The target is glutaredoxin from Desulfomonile tiedjei.

Target sequence: MTYLFTKAGCGKCEWVKSHVDLNSVKDLTVLQLDQENTEALALLAYYECVSLSEKQLPILVSESDEVITGAGHIRKYLESNCKEN

Starting nanobody (VHH), numbered sequentially along the chain: QVQLVESGGGLVQAGDSLTLSCAASGRTSIPELMGWFRQHPGKEREFVASIPSGDRRPYYADSVKGRFTISRDDVKNMVYLQMNSLKPEDTAVYYCAALYFYDYYYRGGHDFYWGQGTQVTVSS

The predicted pose of the binder on its target:
Amino acid sequence: MTYLFTKAGCGKCEWVKSHVDLNSVKDLTVLQLDQENTEALALLAYYECVSLSEKQLPILVSESDEVITGAGHIRKYLESNCKEN
Amino acid sequence: QVQLVESGGGLVQAGDSLTLSCAASGRTSIPELMGWFRQHPGKEREFVASIPSGDRRPYYADSVKGRFTISRDDVKNMVYLQMNSLKPEDTAVYYCAALYFYDYYYRGGHDFYWGQGTQVTVSS
């Protein structure tokens, strides 16, 4: 499972979404950080990224537990992990 | 079906200490993460502290670091939050939470559970 953490009103998050069809990415769960998403915060806590998420979004966590930041790096990772058709 | 039950909340004075407890039941396996979240009146829930299973260290929010200590007892399936040097701004409902991951060899998915909360009130 790959996790992509985003937030409403996040310009870099919208940039990634506009450049990658997220529905085409293998085993991707997209999580928005809002008042009702304690689950997203718990996952961020598990990866020790709560403080990082307050400073920069989006954040990607790969299936191998690699934390990837930066919209360009995240786009590259997502483009490399699309479903086979 | 997992149930999480918080206890130990109450009314205390600024500078006091308080220990919260959380009991998890409904599974024989231990959660990969247990943690505490809190919700101030009229605010969103925020992260307080977490402790993964095994030998990994606890993780704390900056606002509680040095004052709060999280620990777990996997035999009793309990998690504890020791809260020292309490401030009025620590007043909140405190929620226990647990994460379980599927696929032991791969991270194929997760289950997340949280409790009903326990009120902590710190008067000045």

All structures here are predictions, and every outcome is computed from them rather than measured.

The first mutant is L33M/Y106G. Leu33 in CDR1 rests against target Tyr46, while Tyr106 in CDR3 makes no lasting contact. Predicted binding is essentially unchanged, so the starting design remains the template. Met33 keeps Tyr46 and extends to the target's Ala42 and Ala45, but nearby contacts are exchanged, and the wider reach brings no net gain.

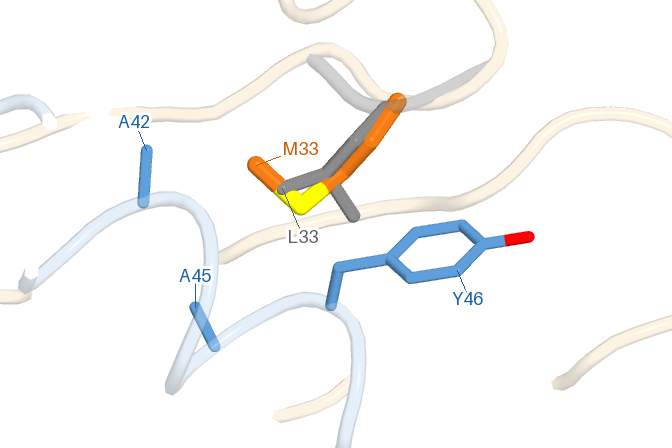
L33M beside target Ala42, Ala45 and Tyr46, with the old side chain gray, the new one orange and target residues blue. Dashes in these pictures mark polar contacts in a single prediction; the description keeps to bonds found in a majority of the models.

E32D/Y106G pairs the same CDR3 replacement with a shortening of Glu32, which grazes target Tyr46. This mutant outperforms the template in silico and takes its place. Asp32 still only grazes the ring and Gly106 has no steady partner, but binder Arg56 gains a hydrogen bond to Tyr46. The benefit may be indirect, arising from how the loops settle.

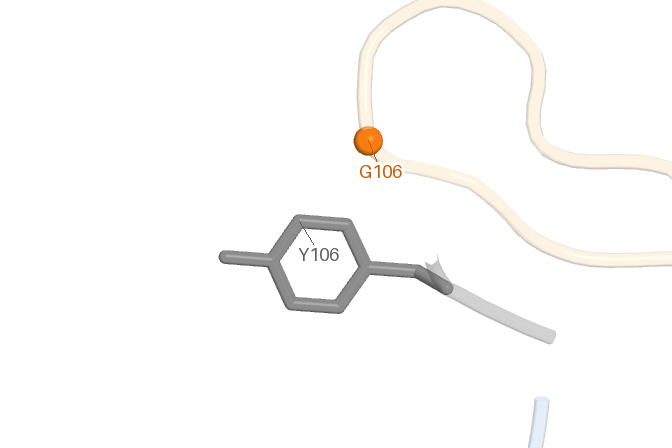
Y106G, with the old binder overlaid on the new pose and no target residue close enough to draw.

L99M/F112Y alters two hydrophobic CDR3 residues. Leu99 lies against target Ala42 and Leu43, and Phe112 covers Thr38, Glu39 and Ala42 on the same helix. Predicted binding is much weaker. Met99 retains both partners, whereas Tyr112 keeps only Glu39. The added hydroxyl may fit poorly against the helix, though the more flexible methionine could also be costly.

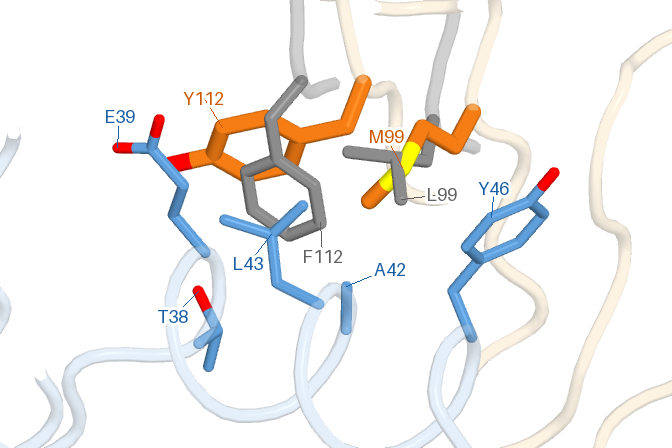
F112Y and L99M with target Thr38, Glu39, Ala42, Leu43 and Tyr46.

In L99F/R107K, the leucine over target Ala42 and Leu43 becomes aromatic, and lysine replaces an arginine that forms a salt bridge with target Asp27. The mutant underperforms by a wide margin in silico. Phe99 touches the same residues as leucine, but Lys107 merely brushes the target's Met1 and Asp27. Either the lost salt bridge or crowding by the ring could be responsible.

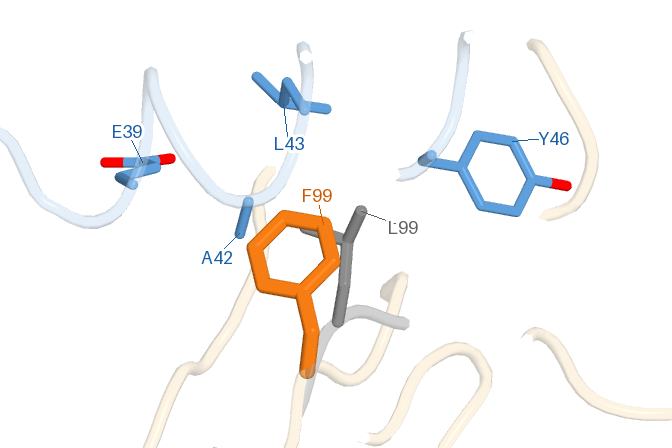
L99F with target Glu39, Ala42, Leu43 and Tyr46.

S29D/F112V changes Ser29, a CDR1 residue with no steady contact, and the phenylalanine over target Thr38, Glu39 and Ala42. The pair is predicted to strengthen binding and joins the template. Asp29 stays clear of the target, and Val112 touches only Ala42. Binder Arg45 and Trp114 take over target Thr38 as binder Phe37 loses its hold on Thr38 and Ala42. A compact hydrophobic group seems sufficient at 112, although the contribution of Asp29 cannot be separated.

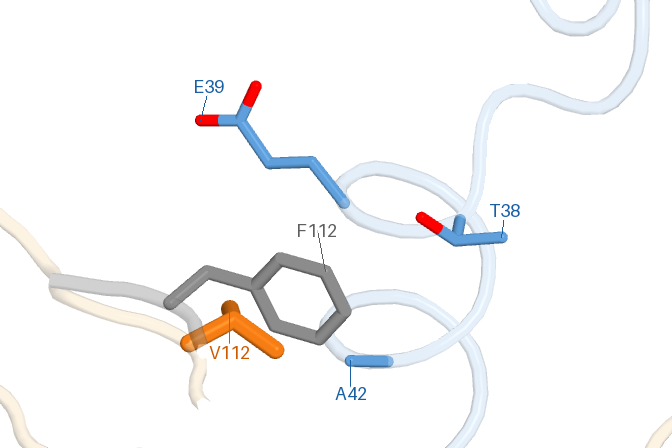
F112V with target Thr38, Glu39 and Ala42.

Next comes D32I/G108D, at binder positions that skim target Tyr46 and Met1, respectively. It underperforms the template in silico. Ile32 now packs against Tyr46, while Asp108 has no stable partner. Losing glycine's backbone freedom, or adding a negative charge near an acidic target surface, may outweigh the new packing.

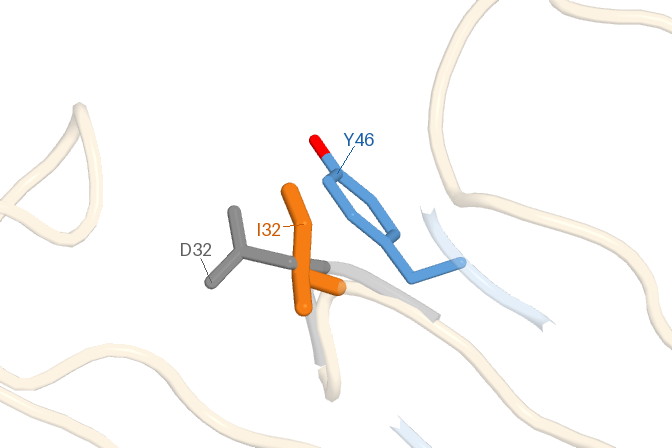
D32I beside target Tyr46.

L33G/R57G removes two side chains. Leu33 by now contacts target Ala45 and Tyr46, and Arg57 in CDR2 just reaches target Glu48. Predicted binding is stronger, and the mutant becomes the template. Both glycines make only glancing contact, and binder Arg56 gives up its added hydrogen bond to Tyr46. However, framework Phe37 now packs against target Ala42 and Ala45, and binder Ser50 hydrogen-bonds to the Ala45 backbone. Clearing bulk plausibly lets the helix sit closer to the nanobody's body.

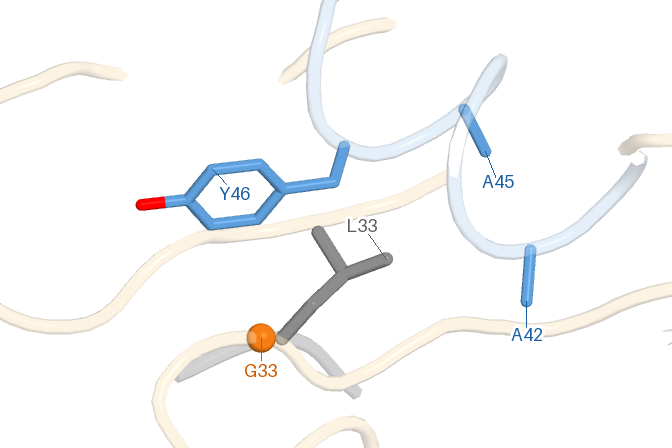
L33G with target Ala42, Ala45 and Tyr46.

F101Y/G108V adds a hydroxyl to Phe101, which nestles among the target's Tyr3, Leu43, Tyr46 and Tyr47, and a side chain to the glycine near target Met1. The replacements are predicted to weaken binding sharply. Tyr101 holds none of the former contacts, while Val108 still only skims Met1. This largely aromatic pocket may lack room or a bonding partner for the hydroxyl.

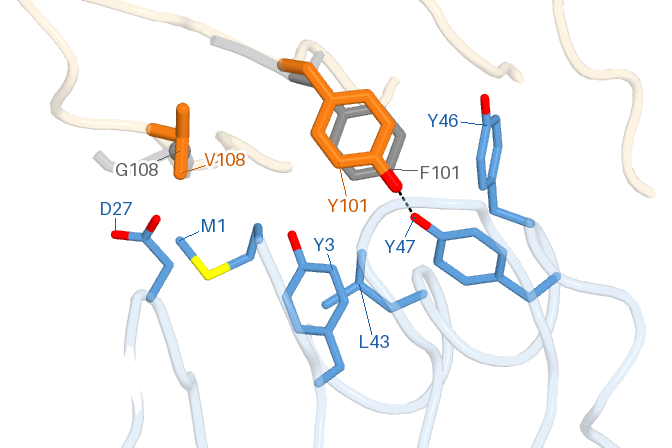
F101Y and G108V with target Met1, Tyr3, Asp27, Leu43, Tyr46 and Tyr47.

G106S/V112S puts serine in place of a glycine lightly touching target Asp27 and of the valine on target Ala42. Predicted binding is weaker. Ser106 has no steady contact, and Ser112 only brushes Glu39 and Ala42. Binder Phe37 also loses Ala42, and binder Phe101 loses target Tyr3. A small polar group probably cannot supply the nonpolar packing that valine provides.

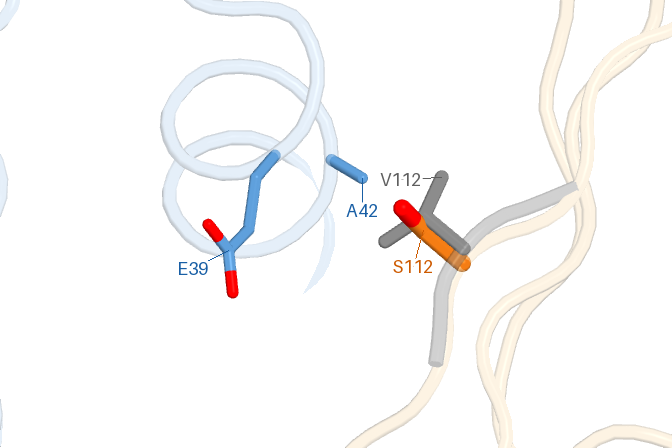
V112S with target Glu39 and Ala42.

Y59R/H110Y involves both ends of the interface. Tyr59 in CDR2 lies across target Ala45, Glu48 and Val50 and hydrogen-bonds to the Val50 backbone. His110 in CDR3 hydrogen-bonds to target Tyr3 and Glu39 and packs against them and Leu43. The mutant greatly underperforms in silico. The nanobody adopts a different pose, with Arg59 grazing target Glu36 and Asn37, and Tyr110 lying on target Leu41 and Val50 and bonding to the Leu41 backbone. The original residues likely help fix the binder's orientation.

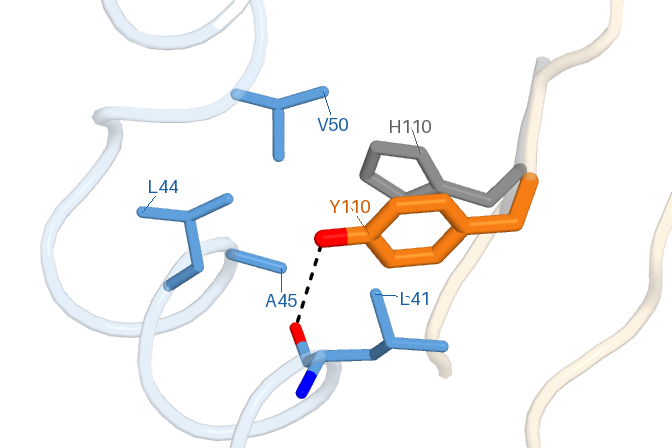
H110Y with target Leu41, Leu44, Ala45 and Val50, the old binder overlaid on the new pose.

R56Y/H110L replaces the same histidine along with Arg56, which forms a salt bridge with target Glu48 and a hydrogen bond to the target's Tyr46 backbone. Here predicted binding is far weaker. Tyr56 finds no lasting contact, and Leu110 keeps only target Leu43. Leucine cannot reproduce histidine's hydrogen bonds, nor tyrosine arginine's charge pairing, so both losses probably matter.

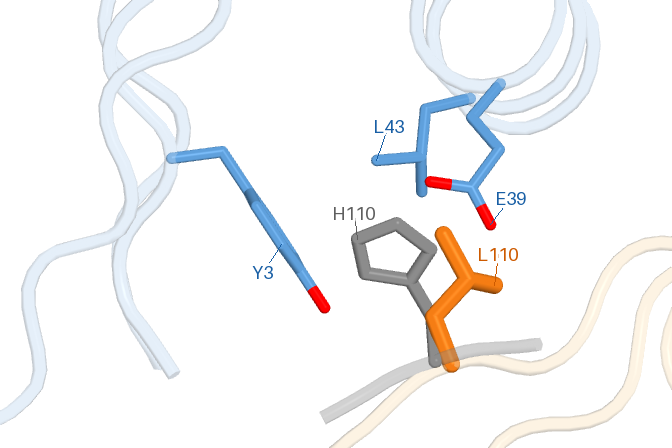
H110L with target Tyr3, Glu39 and Leu43.

F101I/R107G changes the ring in the pocket of target Tyr3, Leu43, Tyr46 and Tyr47, plus Arg107, now only loosely touching target Asp27. The mutant performs about as well as the template in silico and is not carried forward. Ile101 retains only Tyr46, while the Gly107 backbone hydrogen-bonds to Asp27. Binder Asp32 gains packing on Tyr46 as binder Pro52 loses it. The new contacts may offset a less completely filled pocket.

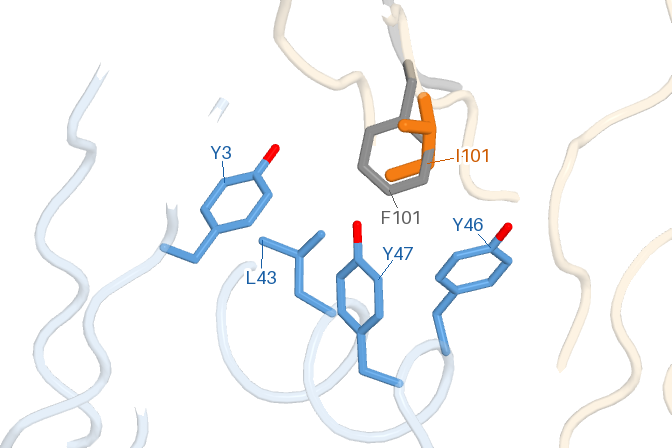
F101I with target Tyr3, Leu43, Tyr46 and Tyr47.

R56T/Y59Q shortens the CDR2 residues that together hold target Ala45, Tyr46, Glu48 and Val50. It is predicted to weaken binding. Thr56 hardly reaches Glu48, Gln59 packs on Glu48 alone, and binder Ser50 loses its bond to the Ala45 backbone. Polarity by itself apparently does not substitute for arginine's reach and charge or tyrosine's broad ring.

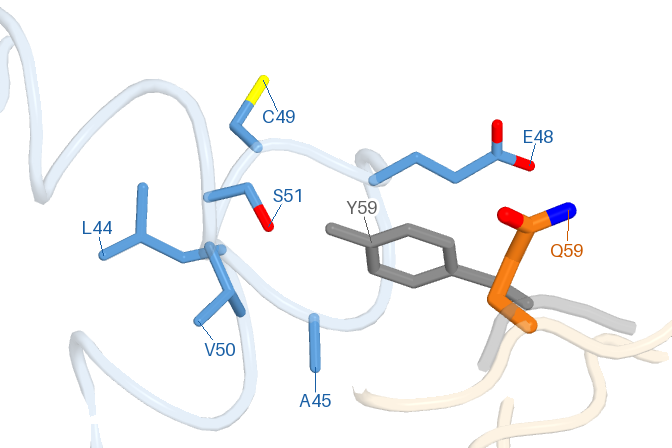
Y59Q with the target stretch including Ala45, Glu48, Val50 and Ser51.

Also in CDR2, P52M/G57E replaces a proline resting on target Tyr46 and a glycine at the edge of target Glu48. This mutant underperforms in silico. Met52 and Glu57 keep the same partners, so the contacts do not explain the result. Lost proline rigidity and repulsion between the glutamates are both possibilities.

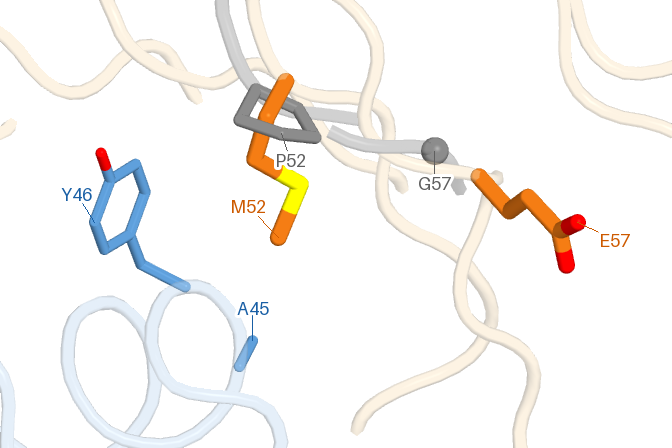
P52M and G57E with target Ala45 and Tyr46.

Y59L/L99W exchanges the tyrosine spanning target Ala45, Glu48 and Val50, and the leucine now seated on target Leu43 and Tyr46. Predicted binding is drastically weaker. No reliable pose emerges, so new contacts cannot be assigned. Leucine lacks the hydroxyl for a hydrogen bond at 59, and tryptophan may be too large at 99.

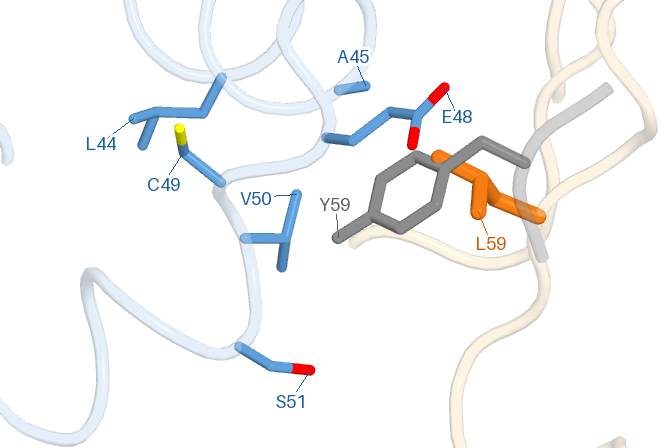
Y59L with the target stretch including Ala45, Glu48, Val50 and Ser51, in an uncertain pose.

F101Y/G109Q revisits the phenylalanine in the target's aromatic pocket, this time with a glycine that skirts target Met1 and Tyr3. The mutant strongly underperforms in silico. Gln109 remains peripheral, and Tyr101 again has no steady contact. Binder Arg107 regains its salt bridge with target Asp27, but binder Ser50 and Arg56 lose their hydrogen bonds to the target backbone. The same loss of pocket contacts with different accompanying replacements points to the tyrosine as the likely cause.

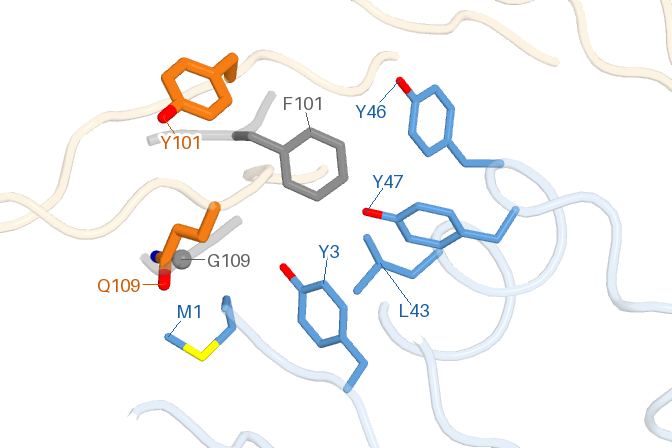
F101Y and G109Q with target Met1, Tyr3, Leu43, Tyr46 and Tyr47.

G33I/S53A alters Gly33, in slight contact with target Tyr46, and Ser53, which has no regular partner. It is predicted to weaken binding severely. The complex cannot be placed with confidence. Leucine and methionine are accommodated at 33 in earlier designs, so size alone is an incomplete explanation. Isoleucine's branching next to the backbone may obstruct the helix, or Ser53 may support CDR2.

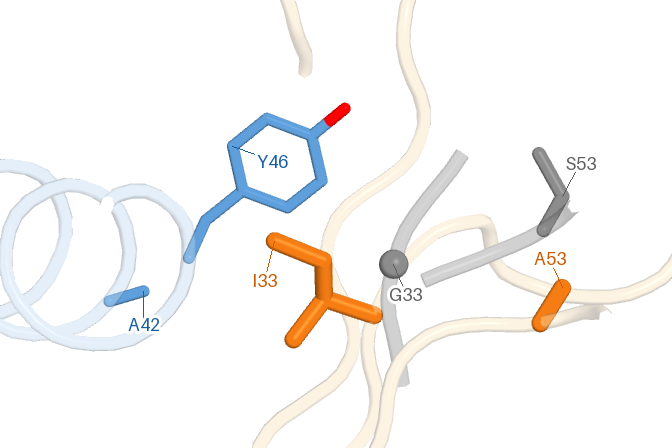
G33I and S53A with target Ala42 and Tyr46, in an uncertain pose.

R56Y/G109V replaces the arginine bound to target Glu48 and the Tyr46 backbone, and the glycine near target Met1 and Tyr3. Predicted binding is much weaker. Neither Tyr56 nor Val109 keeps a steady contact. As with the other replacements of Arg56, the lost salt bridge and hydrogen bond are a likely cause, though valine may also constrain CDR3.

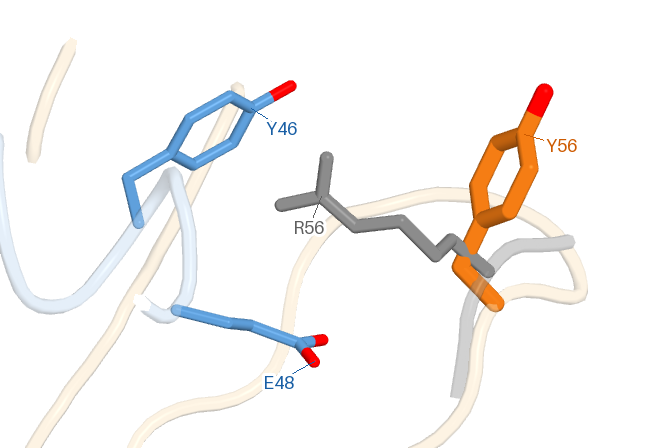
R56Y with target Tyr46 and Glu48.

L99F/H110M changes the leucine on target Leu43 and Tyr46, and the histidine bonded to target Tyr3 and Glu39. In silico, it underperforms the template heavily. Phe99 shifts to target Ala42. Met110 lies on Ala42, Leu43 and Tyr46, bonding to Glu39 through the backbone and losing Tyr3. Binder Gly108 gains a backbone hydrogen bond to target Thr29, but binder Phe37 leaves Ala42 and Ala45, and Arg56 loses its salt bridge. The altered CDR3 seems to unseat contacts across the interface.

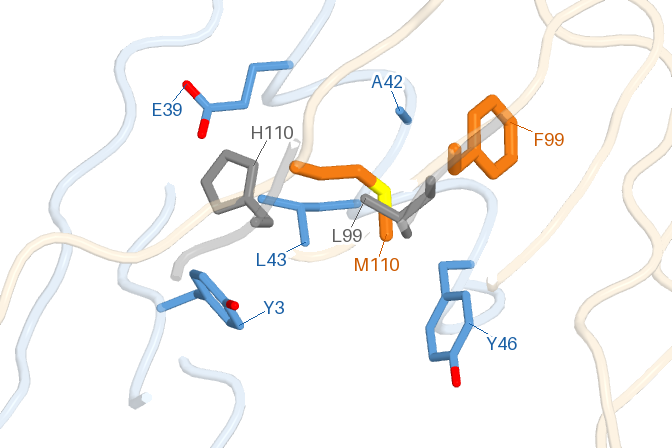
H110M and L99F with target Tyr3, Glu39, Ala42, Leu43 and Tyr46.

The best design overall carries S29D/E32D/L33G/R57G/Y106G/F112V. Its interface is modelled with confidence, and its predicted binding is far stronger than that of the starting nanobody.

Final sequence: QVQLVESGGGLVQAGDSLTLSCAASGRTDIPDGMGWFRQHPGKEREFVASIPSGDRGPYYADSVKGRFTISRDDVKNMVYLQMNSLKPEDTAVYYCAALYFYDYYGRGGHDVYWGQGTQVTVSS

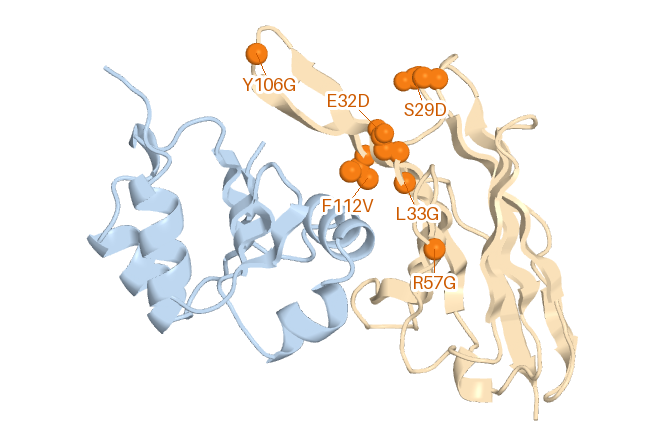
The final complex, with the target pale blue, the binder pale orange and side chains that differ from the start as orange spheres.

The predictions favor a close fit along the target's helical stretch from Thr38 to Ser51, secured by polar contacts on either side. On one side, binder Arg56 supplies a long, positive side chain for target Glu48 and the Tyr46 backbone, and binder Tyr59 provides a ring and hydroxyl for target Val50. On the other, binder His110 hydrogen-bonds to target Tyr3 and Glu39. Between them, the models prefer leucine at 99 against target Leu43 and Tyr46, and a nonpolar side chain at 101, where phenylalanine fills the pocket and isoleucine appears tolerable. Valine at 112 suffices for target Ala42, and glycines at 33 and 57 seem to let binder Phe37 and Ser50 approach target Ala45.

The predictions disfavor tyrosine at 101, tyrosine or serine at 112, larger or more flexible residues at 99, isoleucine at 33, and the tested replacements of binder Arg56, Tyr59 and His110. Every mutant that adds a side chain at binder Gly108 or Gly109 also underperforms in silico. Because the replacements all come in pairs, these preferences are inferences, firmest where the same loss recurs with different partners.